# Reshaping a nanobody against a KfrA DNA-binding domain

A methionine sits in a helix near the end of the target, a KfrA N-terminal DNA-binding domain-containing protein from Vibrionaceae. Its flexible, oily side chain shares the site with a phenylalanine and several acidic and polar residues.

Target sequence: MASQERTDQLIKLVKKAGSVRKAERIINDFKGVAPTKSSIDRALRGSGTDYSVQCIIDDLTNAIAMTNQD

Starting nanobody: QVQLVETGGGLVQAGGSLRLSCAASGRTISPYRMAWFRQAPGTEREFVALIKRGGRTNYADSVKGRFVISRDNDKNMAYLQMNSLKSEDTAIYYCGARLSNPNNPNSPEGRRVYWGQGTQVTVSS

All structures and outcomes here come from a computer model's assessment of the interface, with nothing measured. Numbering runs sequentially along each chain rather than following an antibody scheme.

At the start, the nanobody's Arg33, Ala35, Phe37 and Arg98 surround the target's Met66, while its Phe37 and Trp115 meet the target's Phe30. Its CDR3 loop reaches the target's Asp29 and its tail, Asn68 to Asp70. Each design makes its replacements in the running best, initially this nanobody.

## Design 1: Arg98 to Phe, Gly110 to Pro

Q: What happens when CDR3 takes two ring side chains?

A: The design is predicted to bind far worse, and no reliable pose emerges. Arg98 originally forms a salt bridge with the target's Asp29 and hydrogen-bonds to its Met66 backbone; phenylalanine can do neither. Proline may also distort the backbone through which Gly110 bonds to the target's Asn68.

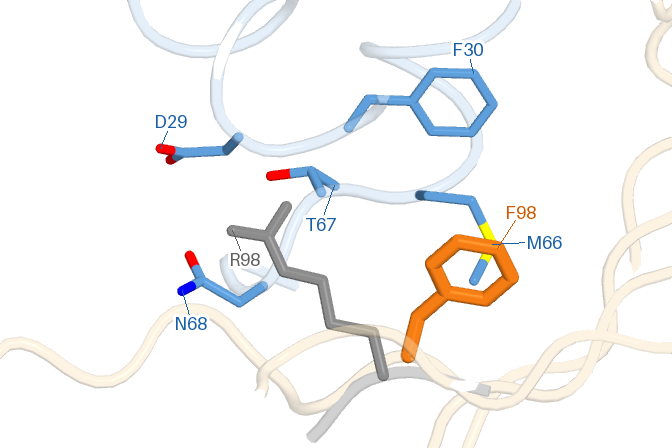
Arg98 to Phe, laid onto the earlier pose near target Asp29, Met66 and Asn68, with the old side chain gray, the new orange and the target blue. Here and below, any dashes link polar atoms that lie close in one sampled model; the text counts only contacts that most of the models share.

## Design 2: Leu99 to Gly, Ser100 to Lys

Q: How do a glycine and a lysine fare in CDR3?

A: The design ranks worse. Ser100's hydrogen bond to the target's Asp70 disappears, and lysine forms no lasting salt bridge instead. Gly99 loses leucine's marginal touch on the target's Asn68. Despite gains elsewhere, the binder's Arg33 and Leu50 release the target's Ala65, suggesting a shifted fit.

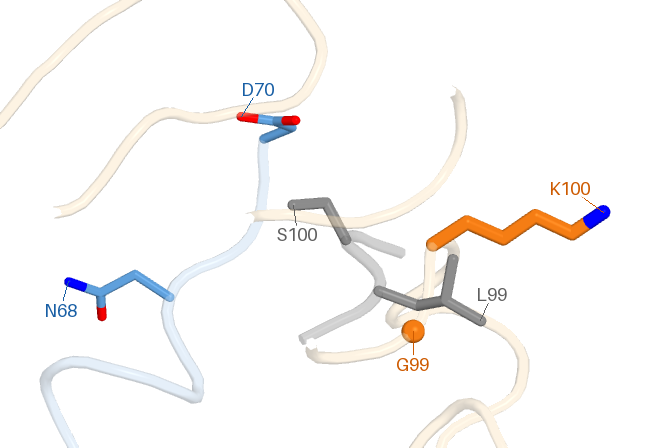
Ser100 to Lys and Leu99 to Gly, beside target Asn68 and Asp70.

## Design 3: Leu99 to Glu, Asn101 to Tyr

Q: Does an acid plus an aromatic suit this loop?

A: The modelled interaction gets weaker, and the pose is uncertain. Asn101 normally makes hydrogen bonds with the backbone of the target's Asn68 and Asp70. Tyrosine might disturb these, or Glu99 might be unwelcome near the acidic tail.

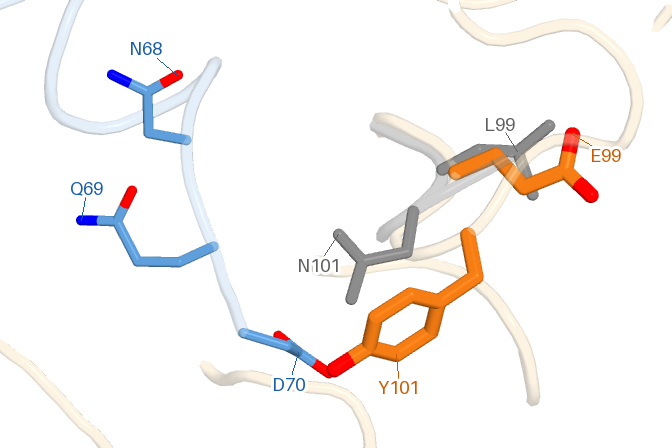
Asn101 to Tyr and Leu99 to Glu, near target Asn68, Gln69 and Asp70.

## Design 4: Leu50 to Gln, Asn101 to Asp

Q: What does added polarity in CDR2 and CDR3 do?

A: Binding becomes far less likely, by the model, which settles on no placement. Glutamine removes the hydrophobic side chain resting on the target's Ala65. Asp101 adds negative charge where asparagine lies against the target's Asp70, so repulsion is also possible.

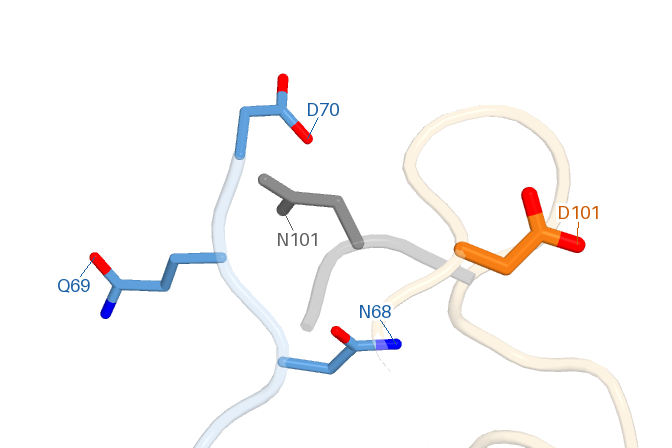
Asn101 to Asp, near target Asn68, Gln69 and Asp70.

## Design 5: Leu99 to His, Asn101 to Asp

Q: And if that aspartate comes with a histidine?

A: This design is far inferior by the score, again without a dependable pose. Leu99 only grazes the target's Asn68, so suspicion falls on Asp101 approaching the target's Asp70 in this arrangement. Histidine could still be altering the loop.

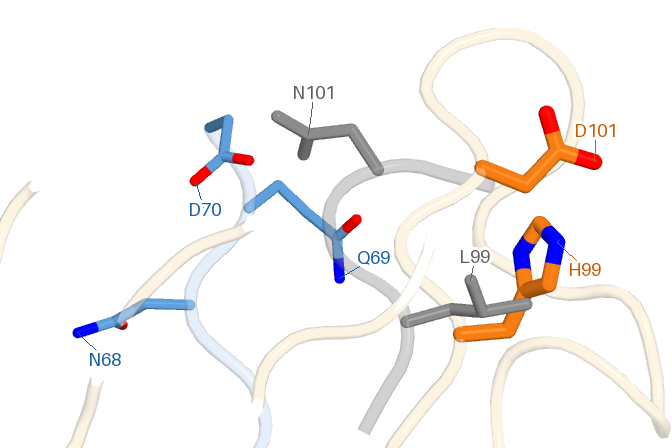
Asn101 to Asp and Leu99 to His, near target Asn68, Gln69 and Asp70.

## Design 6: Arg98 to Leu, Arg111 to Asn

Q: What follows from neutralizing two CDR3 arginines?

A: The design ranks far worse and cannot be placed with confidence. Both arginines form salt bridges with the target's Asp29. Removing them together probably leaves that carboxylate without a charged partner.

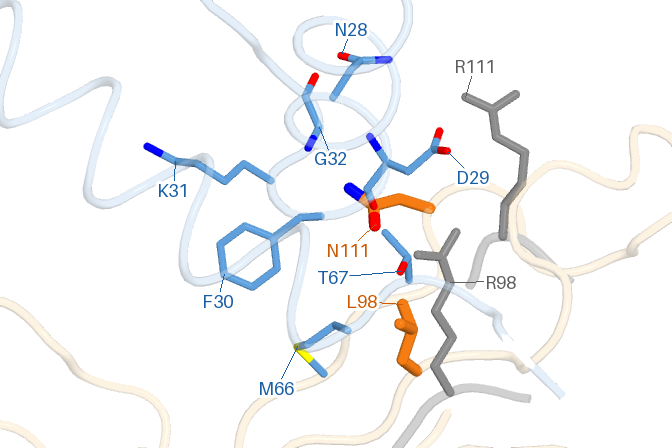
Arg98 to Leu and Arg111 to Asn, near target Asp29, Phe30 and Met66.

## Design 7: Asn101 to Tyr, Gly110 to Arg

Q: How does CDR3 respond to two larger residues?

A: Predicted binding is about unchanged, and the running best stays. Both positions lose their backbone bonds to the target's Asn68, and Arg98 loses its salt bridge. New contacts may compensate: the binder's Arg33 bonds to the target's Asn68 backbone, and its Leu50 reaches the target's Met66. The original polar network appears replaceable.

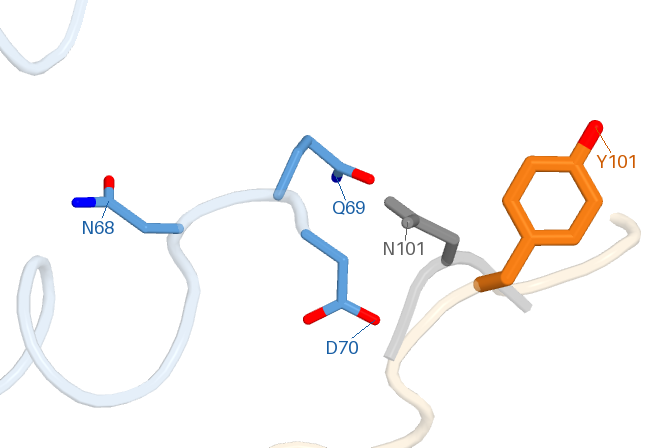
Asn101 to Tyr, near target Asn68, Gln69 and Asp70.

## Design 8: Pro31 to Gly, Arg98 to Gln

Q: What do a glycine in CDR1 and an amide in CDR3 bring?

A: The modelled interaction gets much stronger, and this design becomes the running best. Gln98 gives up arginine's contacts with the target's Asp29, Met66 and Asn68 and rests against Thr67. The binder's Arg33 moves its hydrogen bonding from the target's Ala65 to the Met66 and Thr67 backbone.

Position 31 makes no lasting contact either way, but glycine may loosen CDR1 while the shorter glutamine lets the target settle differently. Neither replacement can be credited alone.

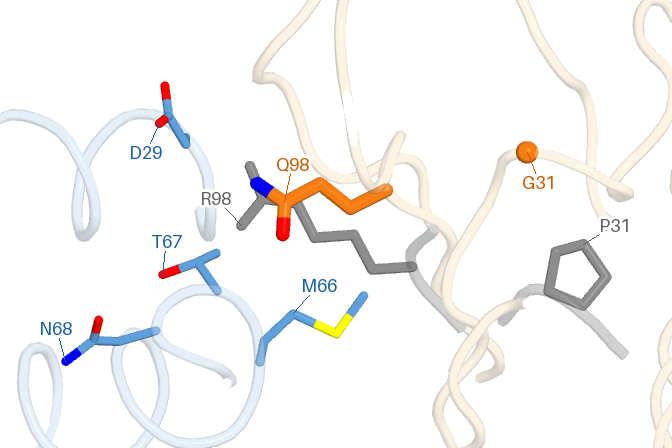
Arg98 to Gln and Pro31 to Gly, with target Asp29, Met66, Thr67 and Asn68.

## Design 9: Leu50 to Tyr, Asn58 to Ser

Q: How does resizing two CDR2 side chains play out?

A: The design is predicted to bind far worse. Leu50 in the running best nestles against the target's Met66 and Gln69, whereas tyrosine meets Asn68. Ser58 loses a faint touch on the target's Gln69, and Gln98 leaves the target's Thr67. The bulky ring plausibly displaces the tail.

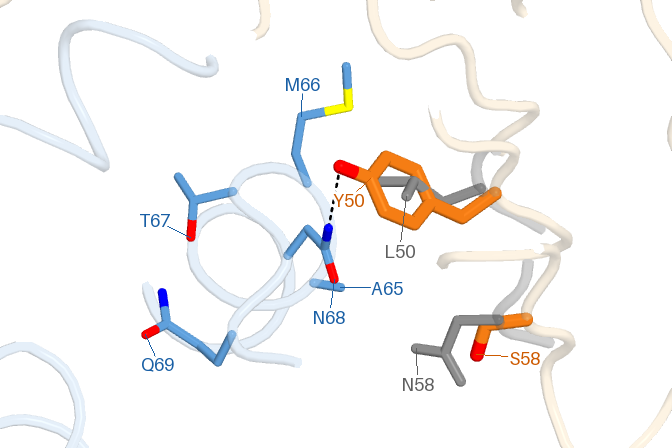
Leu50 to Tyr and Asn58 to Ser, beside target Met66, Asn68 and Gln69.

## Design 10: Asn101 to Asp, Asn103 to Ser

Q: What comes of exchanging two CDR3 asparagines?

A: The design ranks better and becomes the running best, keeping Gly31 and Gln98. Neither position holds the target before or after, and Arg33 loses its bonds to the target's Met66 and Thr67 backbone, so contacts do not explain the gain. Position 101 is already clear of the target's Asp70, which may be why aspartate is tolerated here, unlike in designs 4 and 5.

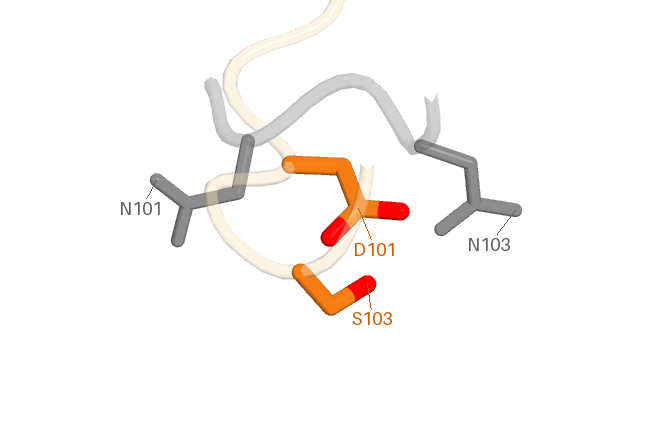
Asn101 to Asp and Asn103 to Ser, with no target residue close enough to draw.

## Design 11: Gln98 to Arg, Arg111 to Leu

Q: What if CDR3's positive charge moves from position 111 to 98?

A: The model finds binding far less likely and offers no trustworthy pose. Arg111 in the running best lies against the target's Arg25 and forms a salt bridge with Asp29. Leucine cannot pair with that acid, and restoring Arg98, in place of the glutamine touching the target's Thr67, does not compensate.

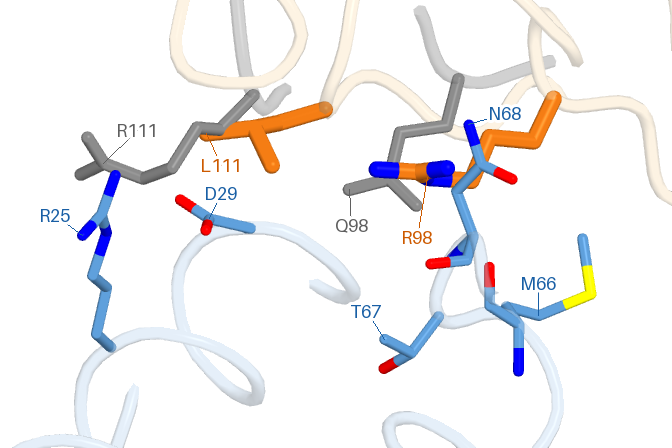
Arg111 to Leu and Gln98 to Arg, near target Arg25, Asp29 and Thr67.

## Design 12: Leu50 to Asn, Arg111 to Trp

Q: How do an amide in CDR2 and an indole in CDR3 compare with the originals?

A: They are far inferior by the score, leaving the pose unresolved. Asparagine offers less hydrophobic surface to the target's Met66, and tryptophan has no charge for its Asp29. Either loss could be responsible.

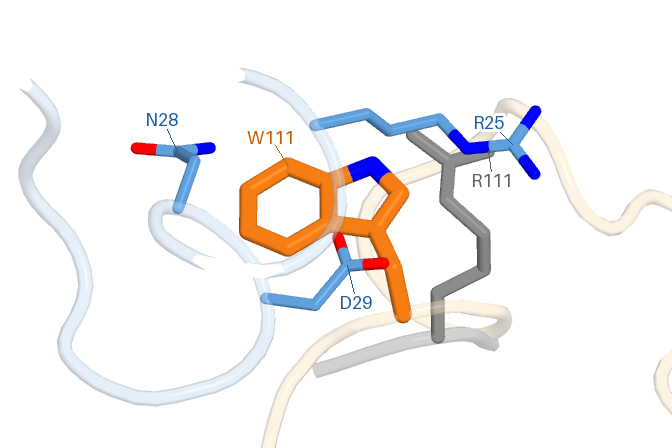
Arg111 to Trp, laid onto the earlier pose near target Arg25, Asn28 and Asp29.

## Design 13: Arg111 to Tyr, Val113 to Asn

Q: What is the effect of two neutral polar groups late in CDR3?

A: Predicted binding falls sharply, with no convincing placement. Val113 sits against the target's Asp29, Phe30 and Met66 and shares a backbone hydrogen bond with Asp29. Asparagine probably suits this largely oily patch poorly, while tyrosine removes the neighbouring salt bridge.

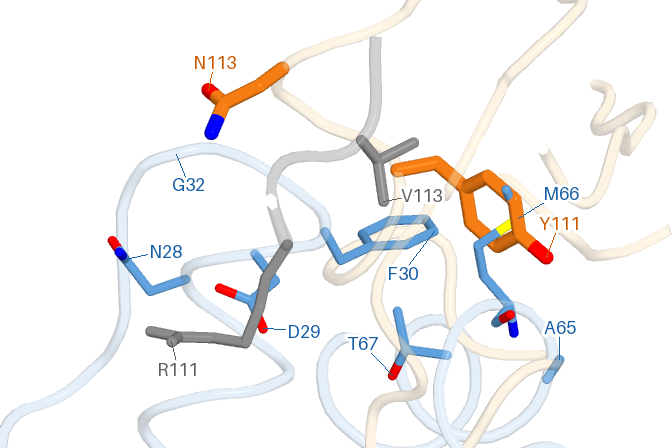
Val113 to Asn and Arg111 to Tyr, laid onto the earlier pose near target Asp29, Phe30 and Met66.

## Design 14: Asn106 to Leu, Arg111 to Tyr

Q: And if that tyrosine accompanies a leucine in CDR3?

A: The design ranks worse. Tyr111 still touches the target's Asp29, but without a salt bridge. Position 106, previously free, gains a backbone hydrogen bond to the target's Arg25. Charge pairing seems to be worth more here than simple contact, even though arginine must sit near the positive Arg25.

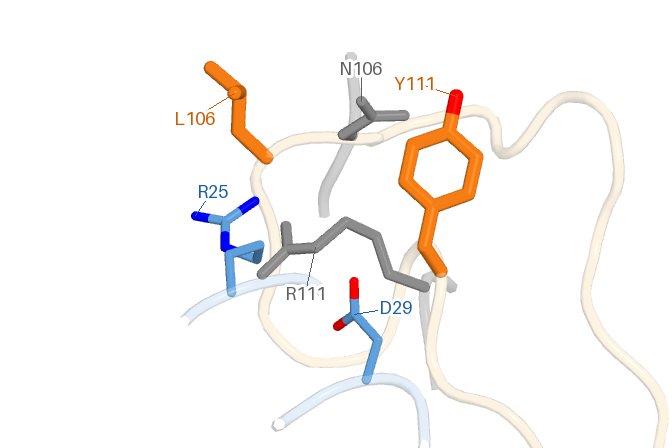
Arg111 to Tyr and Asn106 to Leu, beside target Arg25 and Asp29.

## Design 15: Ala97 to Gly, Val113 to Thr

Q: What do two modest changes at CDR3's base do?

A: The modelled interaction gets much weaker. Thr113 retains valine's backbone bond and its contacts with the target's Phe30 and Met66, and adds a hydrogen bond to the Asp29 backbone. Position 97 still just brushes the target's Met66. These contacts hardly explain the drop; a hydroxyl in an oily patch or a looser loop base might.

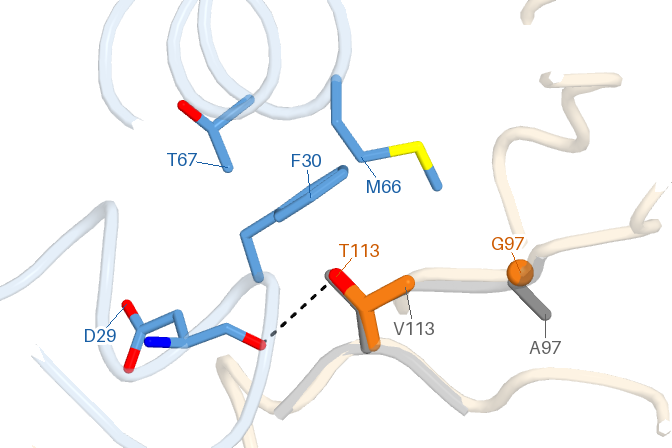
Val113 to Thr and Ala97 to Gly, near target Asp29, Phe30 and Met66.

## Design 16: Gln98 to Arg, Asn106 to Asp

Q: How does CDR3 fare with an extra charge of each sign?

A: It is predicted to bind far worse. Arg98 recovers its salt bridge to the target's Asp29 and its bond to the Met66 backbone, and Asp106 pairs with the target's Arg25. However, the binder's Leu50 leaves the target's Met66, and its Arg33 leaves the target's Gln69. The interface seems to slip toward the starting arrangement, which extra salt bridges do not redeem.

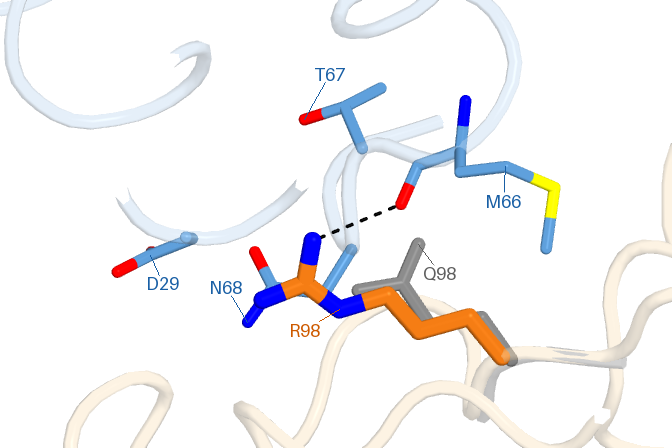
Gln98 to Arg, with the old binder laid onto the new pose near target Asp29, Met66 and Asn68.

## Design 17: Arg33 to Lys, Gln98 to Glu

Q: Can close chemical relatives stand in within CDR1 and CDR3?

A: The design ranks far worse, and its pose is unreliable. Lysine lacks the broad, flat end of Arg33, which lies against the target's Met66 and Gln69. Glutamate keeps the shape that meets the target's Thr67 but may be repelled by nearby Asp29.

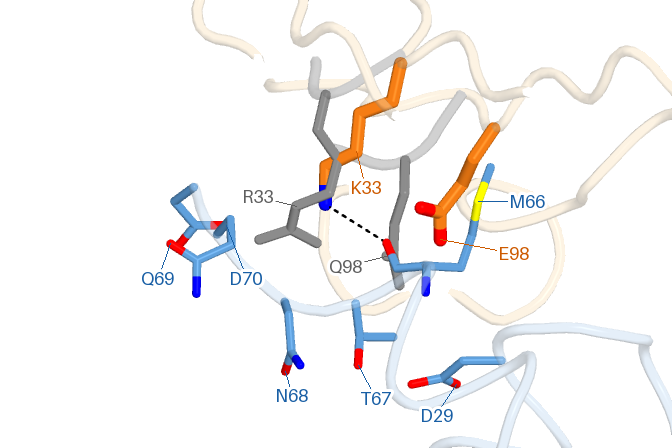
Arg33 to Lys and Gln98 to Glu, near target Asp29, Met66, Thr67 and Gln69.

## Design 18: Gln98 to Leu, Arg111 to Tyr

Q: What does a more hydrophobic CDR3 do?

A: By the model, it is far less likely to bind, and no clear pose remains. Tyrosine forfeits the salt bridge to the target's Asp29, and leucine removes the amide beside its Thr67. The fall exceeds that of design 14, hinting that Leu98 carries its own cost.

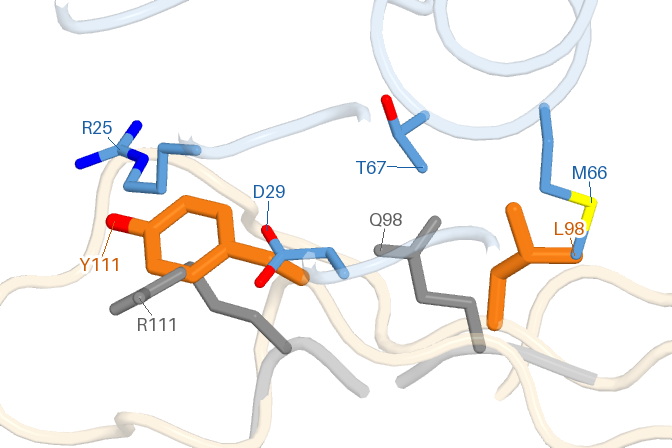
Arg111 to Tyr and Gln98 to Leu, laid onto the earlier pose near target Arg25, Asp29 and Thr67.

## Design 19: Ala97 to Ile, Gln98 to Thr

Q: How do adjacent branched residues behave at the start of CDR3?

A: The result is far inferior by the score, with no secure placement. Isoleucine may crowd the spot where alanine skims the target's Met66, and threonine may be too short to reach its Thr67.

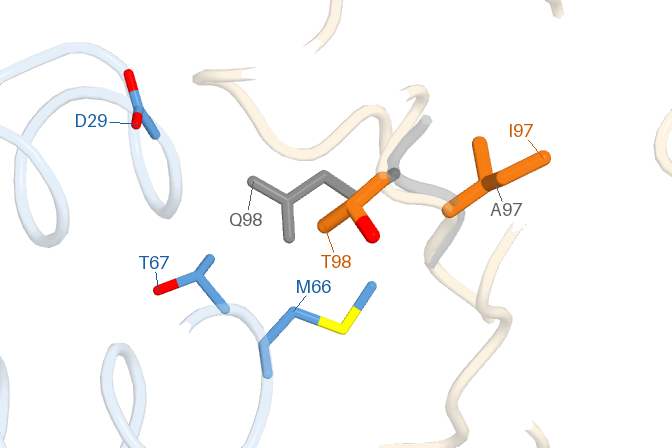
Gln98 to Thr and Ala97 to Ile, laid onto the earlier pose near target Asp29, Met66 and Thr67.

## What the target wants from a binder

The overall best is design 10, carrying Pro31 to Gly, Arg98 to Gln, Asn101 to Asp and Asn103 to Ser. It is predicted to bind far better than the start, with a moderately confident interface.

Final sequence: QVQLVETGGGLVQAGGSLRLSCAASGRTISGYRMAWFRQAPGTEREFVALIKRGGRTNYADSVKGRFVISRDNDKNMAYLQMNSLKSEDTAIYYCGAQLSDPSNPNSPEGRRVYWGQGTQVTVSS

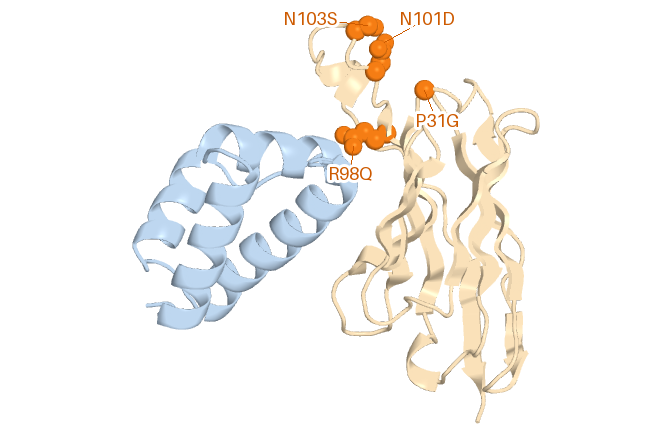
The whole final complex, with the target pale blue, the binder pale orange and side chains that differ from the start as orange spheres.

The predictions favor a close, mostly hydrophobic fit around the target's Met66 and Phe30. The binder's Arg33, Ala35, Phe37, Leu50 and Val113 enclose Met66, while its Phe37, Val113 and Trp115 cover Phe30. Backbone hydrogen bonds, from binder Arg45 to target Asn62 and binder Val113 to target Asp29, secure the edges.

They also favor arginine at binder position 111 to pair with the target's Asp29, and neutral glutamine at 98 beside its Thr67, here accompanied by Gly31. Asp101 and Ser103 help as a pair once that stretch is clear of the target.

Because replacements come in pairs, individual preferences remain inferences. The modelled results argue against removing the charge at 111, putting polar residues at 50 or 113, adding bulk at 50 or 97, and exchanging Gln98 for charged, hydrophobic or shorter side chains. Additional salt bridges are a poor bargain, by the model, when the fit around the target's Met66 shifts.